Biochemist: How does a binder grip a surface where small nonpolar side chains and exposed backbone lie among charges of both signs? The target is an ArsR family transcriptional regulator from Verrucomicrobiaceae, and the binder is a nanobody.

Target: MTLKQRSLVFKALGHPARLAVVERLAKGECCVCELLKGTEFRKLSGPTVSQHLLVLKNAGVIADEKRGKKIFYQLRMPCVAGIALCVGEKAEACAS

Starting nanobody: EVQLVESGGGLVQAGGSLRLSCAASGRTSSILYVGWFRQAPGKERTFVARIYLYYGSTYYADSVKGRFTISRDNAKNTVYLQMNSLKPEDTAIYYCAAEDANGRMGEYAYWGQGTQVTVSS

Predicted structure:
Amino acid sequence: MTLKQRSLVFKALGHPARLAVVERLAKGECCVCELLKGTEFRKLSGPTVSQHLLVLKNAGVIADEKRGKKIFYQLRMPCVAGIALCVGEKAEACAS
Amino acid sequence: EVQLVESGGGLVQAGGSLRLSCAASGRTSSILYVGWFRQAPGKERTFVARIYLYYGSTYYADSVKGRFTISRDNAKNTVYLQMNSLKPEDTAIYYCAAEDANGRMGEYAYWGQGTQVTVSS
Repeated sequence: MTLKQRSLVFKALGHPARLAVVERLAKGECCVCELLKGTEFRKLSGPTVSQHLLVLKNAGVIADEKRGKKIFYQLRMPCVAGIALCVGEKAEACAS
Repeated sequence: EVQLVESGGGLVQAGGSLRLSCAASGRTSSILYVGWFRQAPGKERTFVARIYLYYGSTYYADSVKGRFTISRDNAKNTVYLQMNSLKPEDTAIYYCAAEDANGRMGEYAYWGQGTQVTVSS
């Protein structure tokens, strides 16, 4: 991946809802109905949720597959969830 | 670019156990899932189990839940299928397969040659 492509991946991670999607999909693929159970999505409209998923999909972070009437999502770049979790854990370590 | 080699198949009596291994070599850094599939004589190949290599989450076909366990050893680039309480209907050629991050979701780009499992009654 080029620097430009890598930059677009990090821009796609720059929102609490999109980080929540990435962290949920690190546990395994799921349908959109399971994603919407997260607290970051309870206040969001359907079009807003779809736009967040599209941003992540266009950056190549997630992929989708229609299975019957449901759409399932899978994390394609597992390392970005590792970075997000690492940053969350190291917040206290950065307090010097 | 990725080679998968299965081992551990054989003949076993019903109620017995076997452990299959899938050793991966080559450019394995982009592999997301390793799965096991099986094909009984005269039938289509079917899903058995898969594991997400990075985080270790597992998925099983209903017919094997509670009897089979998929696991991984990332240091050895090897995935295992522990098969317990084997039944004659588990008789099949077992294939391991790998899903690459650069491919389509659900598409297994790399396949091993298979290992025969035969369960006698």

Structural biologist: Every structure and outcome here is computed, with no measured affinity behind it. Numbering runs sequentially along each chain, without an antibody scheme. Each mutant is made from, and compared with, the best design so far: the template.

Biochemist: Binder Y33 rests on target Q74, R50 pairs with target E29 near R67, and the A101 backbone hydrogen-bonds to target R76. What is the net effect of Y33->L + R50->M + A101->E?

Structural biologist: A predicted net loss in binding, with no reliable pose. Methionine cannot keep the salt bridge, but any of the three could be responsible.

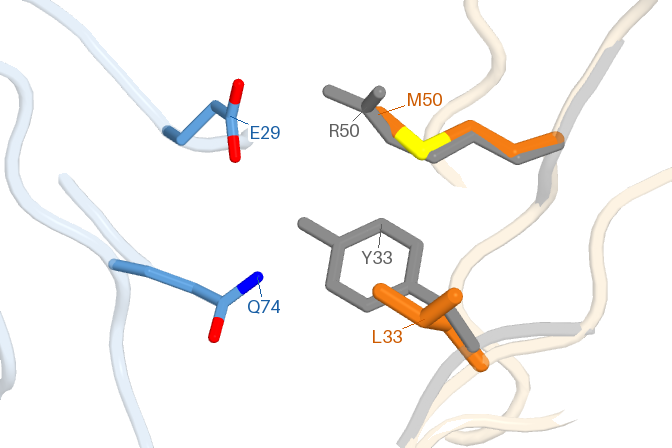
R50->M and Y33->L are overlaid on the template pose near E29 and Q74, with old side chains gray, new ones orange and target residues blue. In every panel, a dashed line is a polar contact in that particular model; the text follows the consensus of the predictions, so the two can differ.

Biochemist: How is binding affected by A101->P alone, at that backbone contact with target R76?

Structural biologist: Negatively, in the prediction. No trustworthy placement emerges. Proline restricts the backbone, which may not suit CDR3 in this template.

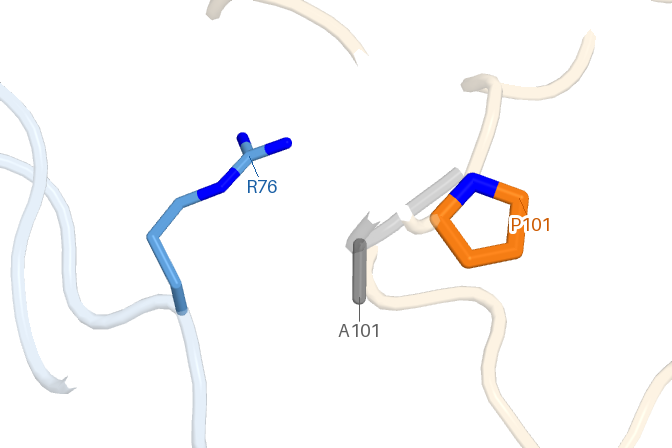
A101->P is overlaid near target R76.

Biochemist: In CDR2, Y52 hydrogen-bonds to the target's L75 backbone and lies against P78. Is Y52->W a stronger binder?

Structural biologist: No, it is predicted to be weaker, and its contacts are uncertain. Perhaps the larger ring, in these surroundings, cannot make up for the lost hydroxyl.

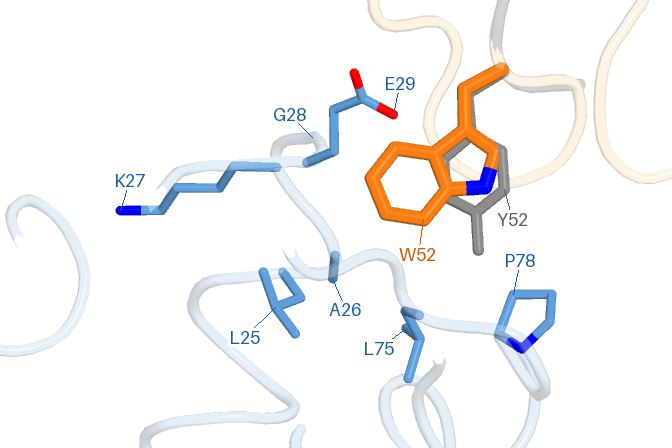
Y52->W is overlaid near target A26, L75 and P78.

Biochemist: Binder Y55 touches target A26, P78 and A81 and hydrogen-bonds to the backbone of P78 and G82. Predict the consequence of Y55->E.

Structural biologist: Probably weaker engagement, without a dependable pose. In this template the position faces a largely nonpolar patch, where stripping water from a carboxylate would be costly.

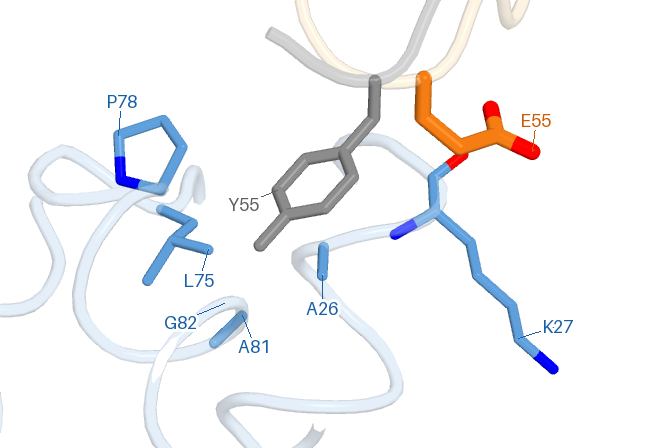
Y55->E is shown with target A26, P78, A81 and G82.

Biochemist: What is the net effect of Y33->L by itself, replacing the CDR1 ring against target Q74?

Structural biologist: A computed loss. The docking is unclear, but leucine may be a poor substitute for a flat ring with a polar tip.

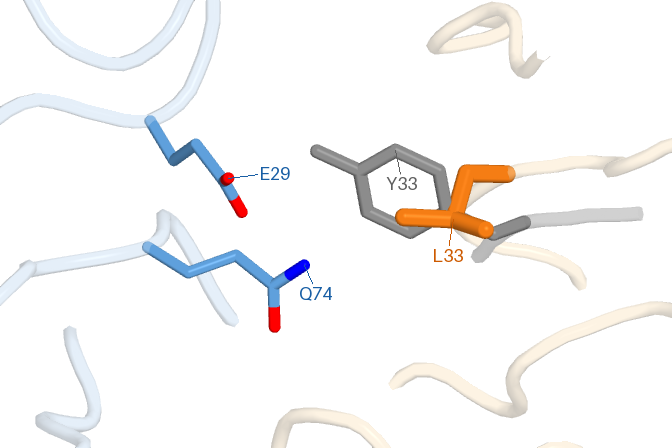
Y33->L is shown with target E29 and Q74.

Biochemist: E99 in CDR3 forms a salt bridge with target R76. How does E99->P affect binding?

Structural biologist: Negatively, as modelled, leaving no credible arrangement. Proline removes the charge and constrains the loop, and either could matter.

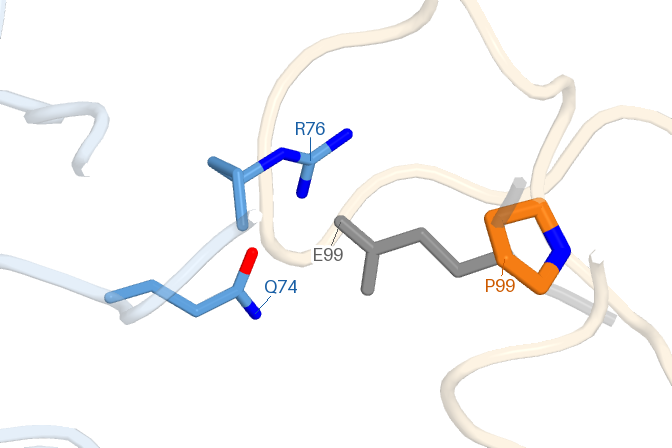
E99->P is overlaid near target Q74 and R76.

Biochemist: Back to binder Y55, against target A26, P78 and A81. Does Y55->D bind more strongly?

Structural biologist: No, weaker binding is expected, again without a settled pose. Like glutamate, aspartate probably brings charge where this template uses a ring for packing.

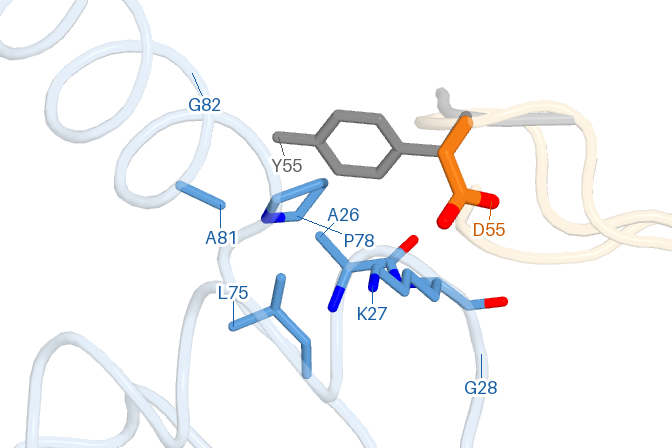
Y55->D is overlaid near target A26, P78 and A81.

Biochemist: Binder Y59 contacts target E29 and hydrogen-bonds to its backbone, while M105 lies across the target strands at A63 to E65 and F72 to Q74. What do you predict for Y55->L + Y59->N + M105->N?

Structural biologist: Probably weaker engagement. The complex is poorly defined. All three side chains shrink, plausibly sacrificing packing, though their effects cannot be separated.

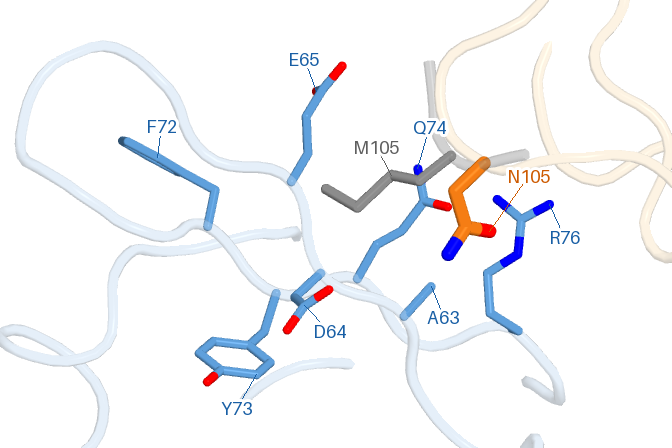
M105->N is overlaid near target A63, E65, F72 and Q74.

Biochemist: Binder Y52 meets target L75 and P78, A101 meets R76, and M105 covers those strands. What is the net effect of Y52->S + A101->S + M105->F?

Structural biologist: A predicted loss, with no contacts to rely on. Serine may leave target P78 uncovered, or rigid phenylalanine may fit less well than flexible methionine.

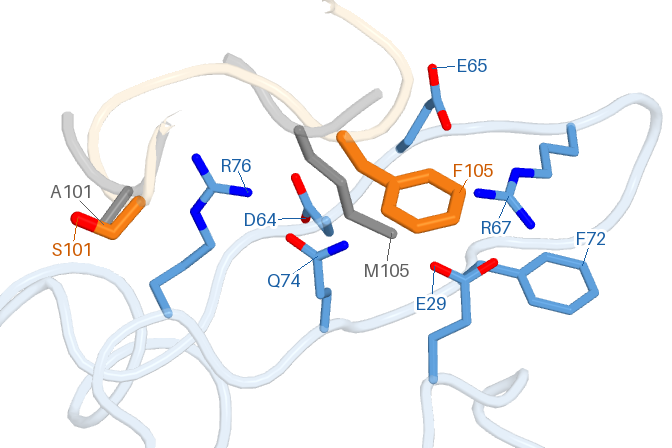
M105->F and A101->S are overlaid near target E65, F72, Q74 and R76.

Biochemist: Take binder R50, paired with target E29, together with Y52 at target L75 and P78 and A101 at target R76. Is R50->K + Y52->W + A101->P stronger than the template?

Structural biologist: Yes, it is predicted to be far stronger, and it becomes the template. K50 keeps the E29 salt bridge, still near the like charge of target R67. W52 hydrogen-bonds to the target's A26 backbone and spreads over G28, L75 and P78. P101 retains the backbone bond to R76.

Neighbours adjust too. Binder Y33 gains packing and a backbone hydrogen bond at target E29, and Y54 trades target C79 for A26. Binder Y55 loses its A26 contact and P78 hydrogen bond and now lies against target K27.

Since Y52->W and A101->P each lose alone, the substitutions appear to depend on context, perhaps through a reseating of CDR2. R50->K is not isolated, so none earns sole credit.

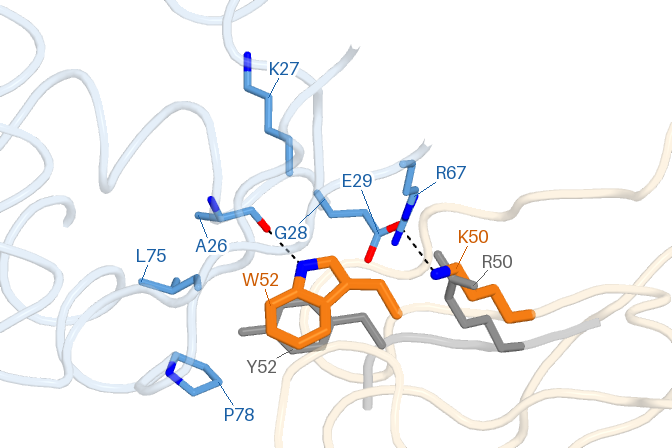
Y52->W and R50->K are shown with target A26, G28, E29, R67, L75 and P78.

Biochemist: Binder L32 touches target R76 and P78, Y59 bonds to the target's E29 backbone, and the G103 backbone bonds to R76. Predict the consequence of L32->F + Y59->F + G103->Y.

Structural biologist: Probably much weaker engagement, with no convincing pose. The missing hydroxyl at 59 could be responsible, as could crowding around target R76.

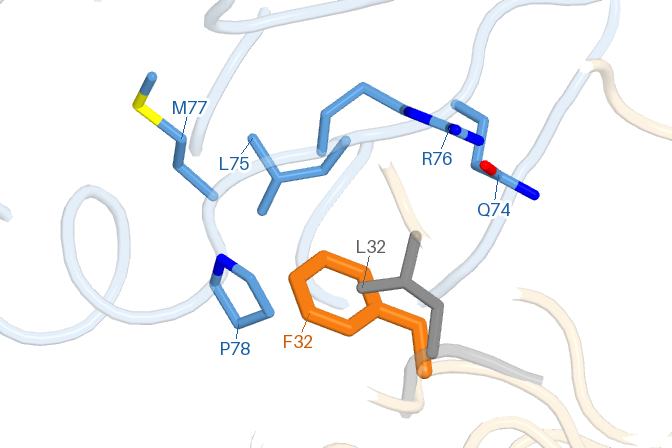
L32->F is overlaid near target R76 and P78.

Biochemist: Binder Y54 now covers target A26, P78 and A81. What is the net effect of Y54->S?

Structural biologist: A large predicted loss. The mutant cannot be placed reliably, but serine is presumably too small and polar to cover that nonpolar patch.

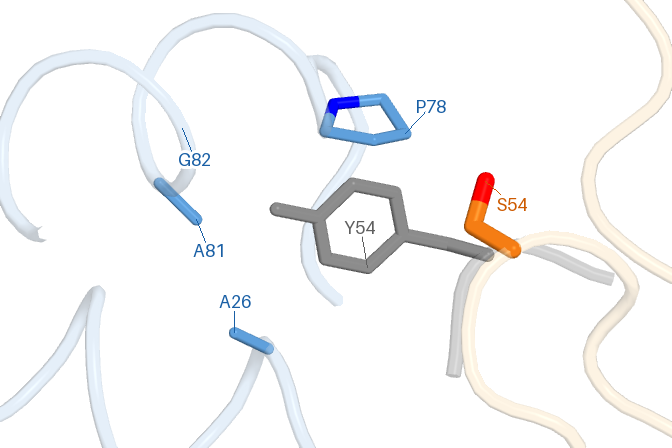
Y54->S is overlaid near target A26, P78 and A81.

Biochemist: With binder L32 at target R76 and P78, Y54 on that patch and Y55 at target K27, how is binding affected by L32->Y + Y54->Q + Y55->E?

Structural biologist: Very negatively, by prediction, and the geometry is unresolved. Losing the Y54 ring would fit the serine result, although the other substitutions may contribute.

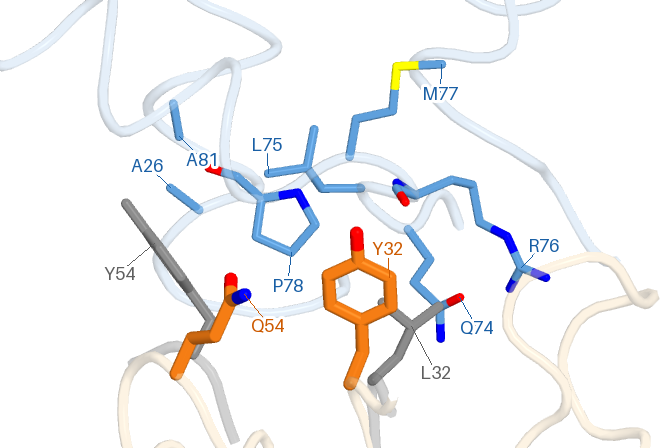
L32->Y and Y54->Q are overlaid near target A26, R76, P78 and A81.

Biochemist: Binder Y33 lies against target E29 and Q74 and bonds to the E29 backbone. Is Y33->K a stronger binder?

Structural biologist: No, it is computed to be far weaker and lacks a clear pose. A positive charge near E29 apparently cannot replace the ring and its hydroxyl.

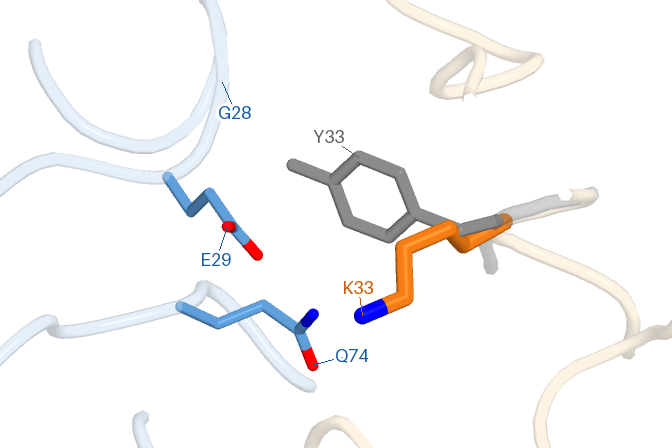
Y33->K is overlaid near target G28, E29 and Q74.

Biochemist: And your prediction for Y33->N, at those same contacts?

Structural biologist: Probably much weaker engagement, with the placement again in doubt. Asparagine can hydrogen-bond, but likely lacks the reach to span target E29 and Q74.

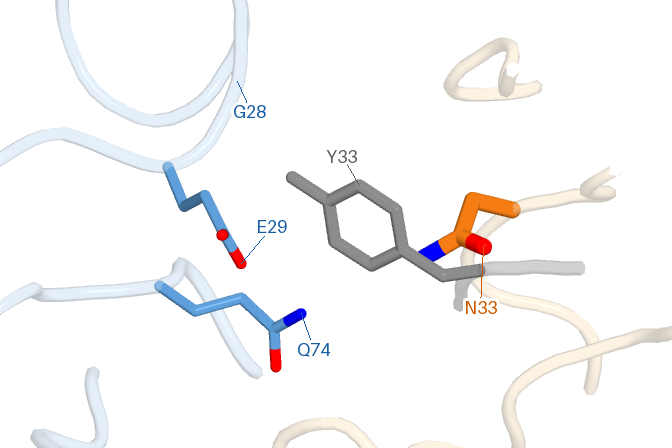
Y33->N is shown with target G28, E29 and Q74.

Biochemist: Binder Y33 holds target E29 and Q74, Y55 touches K27, and the D100 backbone bonds to target R76. What is the net effect of Y33->D + Y55->W + D100->Q?

Structural biologist: A large modelled loss, without interpretable contacts. Aspartate removes the ring and may repel target E29. That fits the other losses at 33, but says little about 55 or 100.

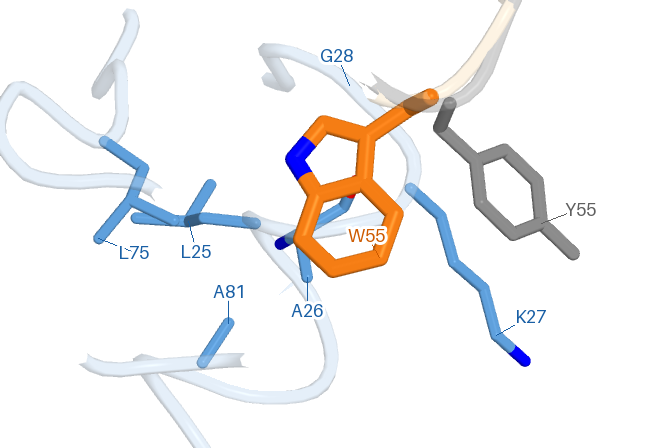
Y55->W is overlaid near target A26, K27 and A81.

Biochemist: How is binding affected by Y55->E alone in this template, where the tyrosine rests against target K27?

Structural biologist: Positively, according to the prediction, so this mutant becomes the template. E55 keeps the K27 contact. The same substitution loses in the starting design, where the position faces nonpolar residues. Beside a lysine, a negative charge is plausibly welcome, though no salt bridge is modelled.

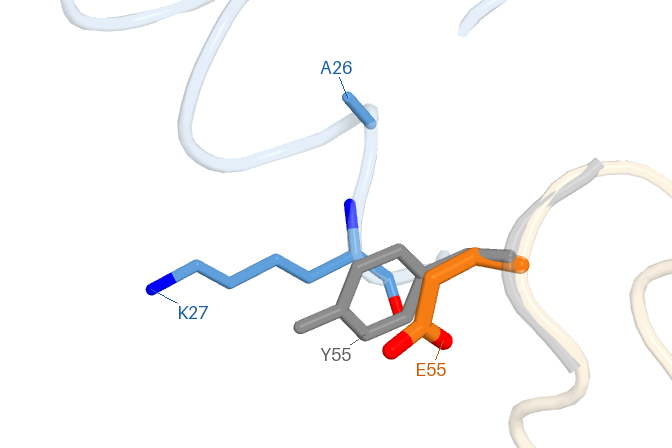
Y55->E is shown with target A26 and K27.

Biochemist: Which design is best overall?

Structural biologist: The one carrying R50->K + Y52->W + Y55->E + A101->P. It is predicted to bind far better than the start, with moderate confidence in its interface.

Final nanobody: EVQLVESGGGLVQAGGSLRLSCAASGRTSSILYVGWFRQAPGKERTFVAKIWLYEGSTYYADSVKGRFTISRDNAKNTVYLQMNSLKPEDTAIYYCAAEDPNGRMGEYAYWGQGTQVTVSS

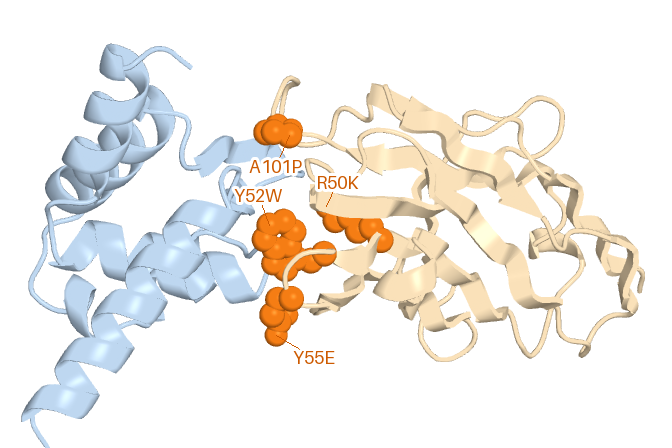
The final complex has the target in pale blue and the binder in pale orange, with substituted side chains as orange spheres.

Biochemist: So what does this target want from a binder?

Structural biologist: The predictions favor aromatic rings at binder 52 and 54, covering the target around A26 and P78. Target E29 is held by tyrosines at 33 and 59 and a lysine at 50. Target R76 takes a salt bridge from E99, backbone hydrogen bonds from D100, P101 and G103, and packing from L32, while M105 lays a flexible nonpolar chain across the target's strands.

They disfavor replacing Y33, shrinking Y54 or putting proline at 99. Other choices depend on their neighbours: W52 and P101 are favored together with K50 but not singly, and an acid at 55 is favored beside target K27 but not against the nonpolar patch.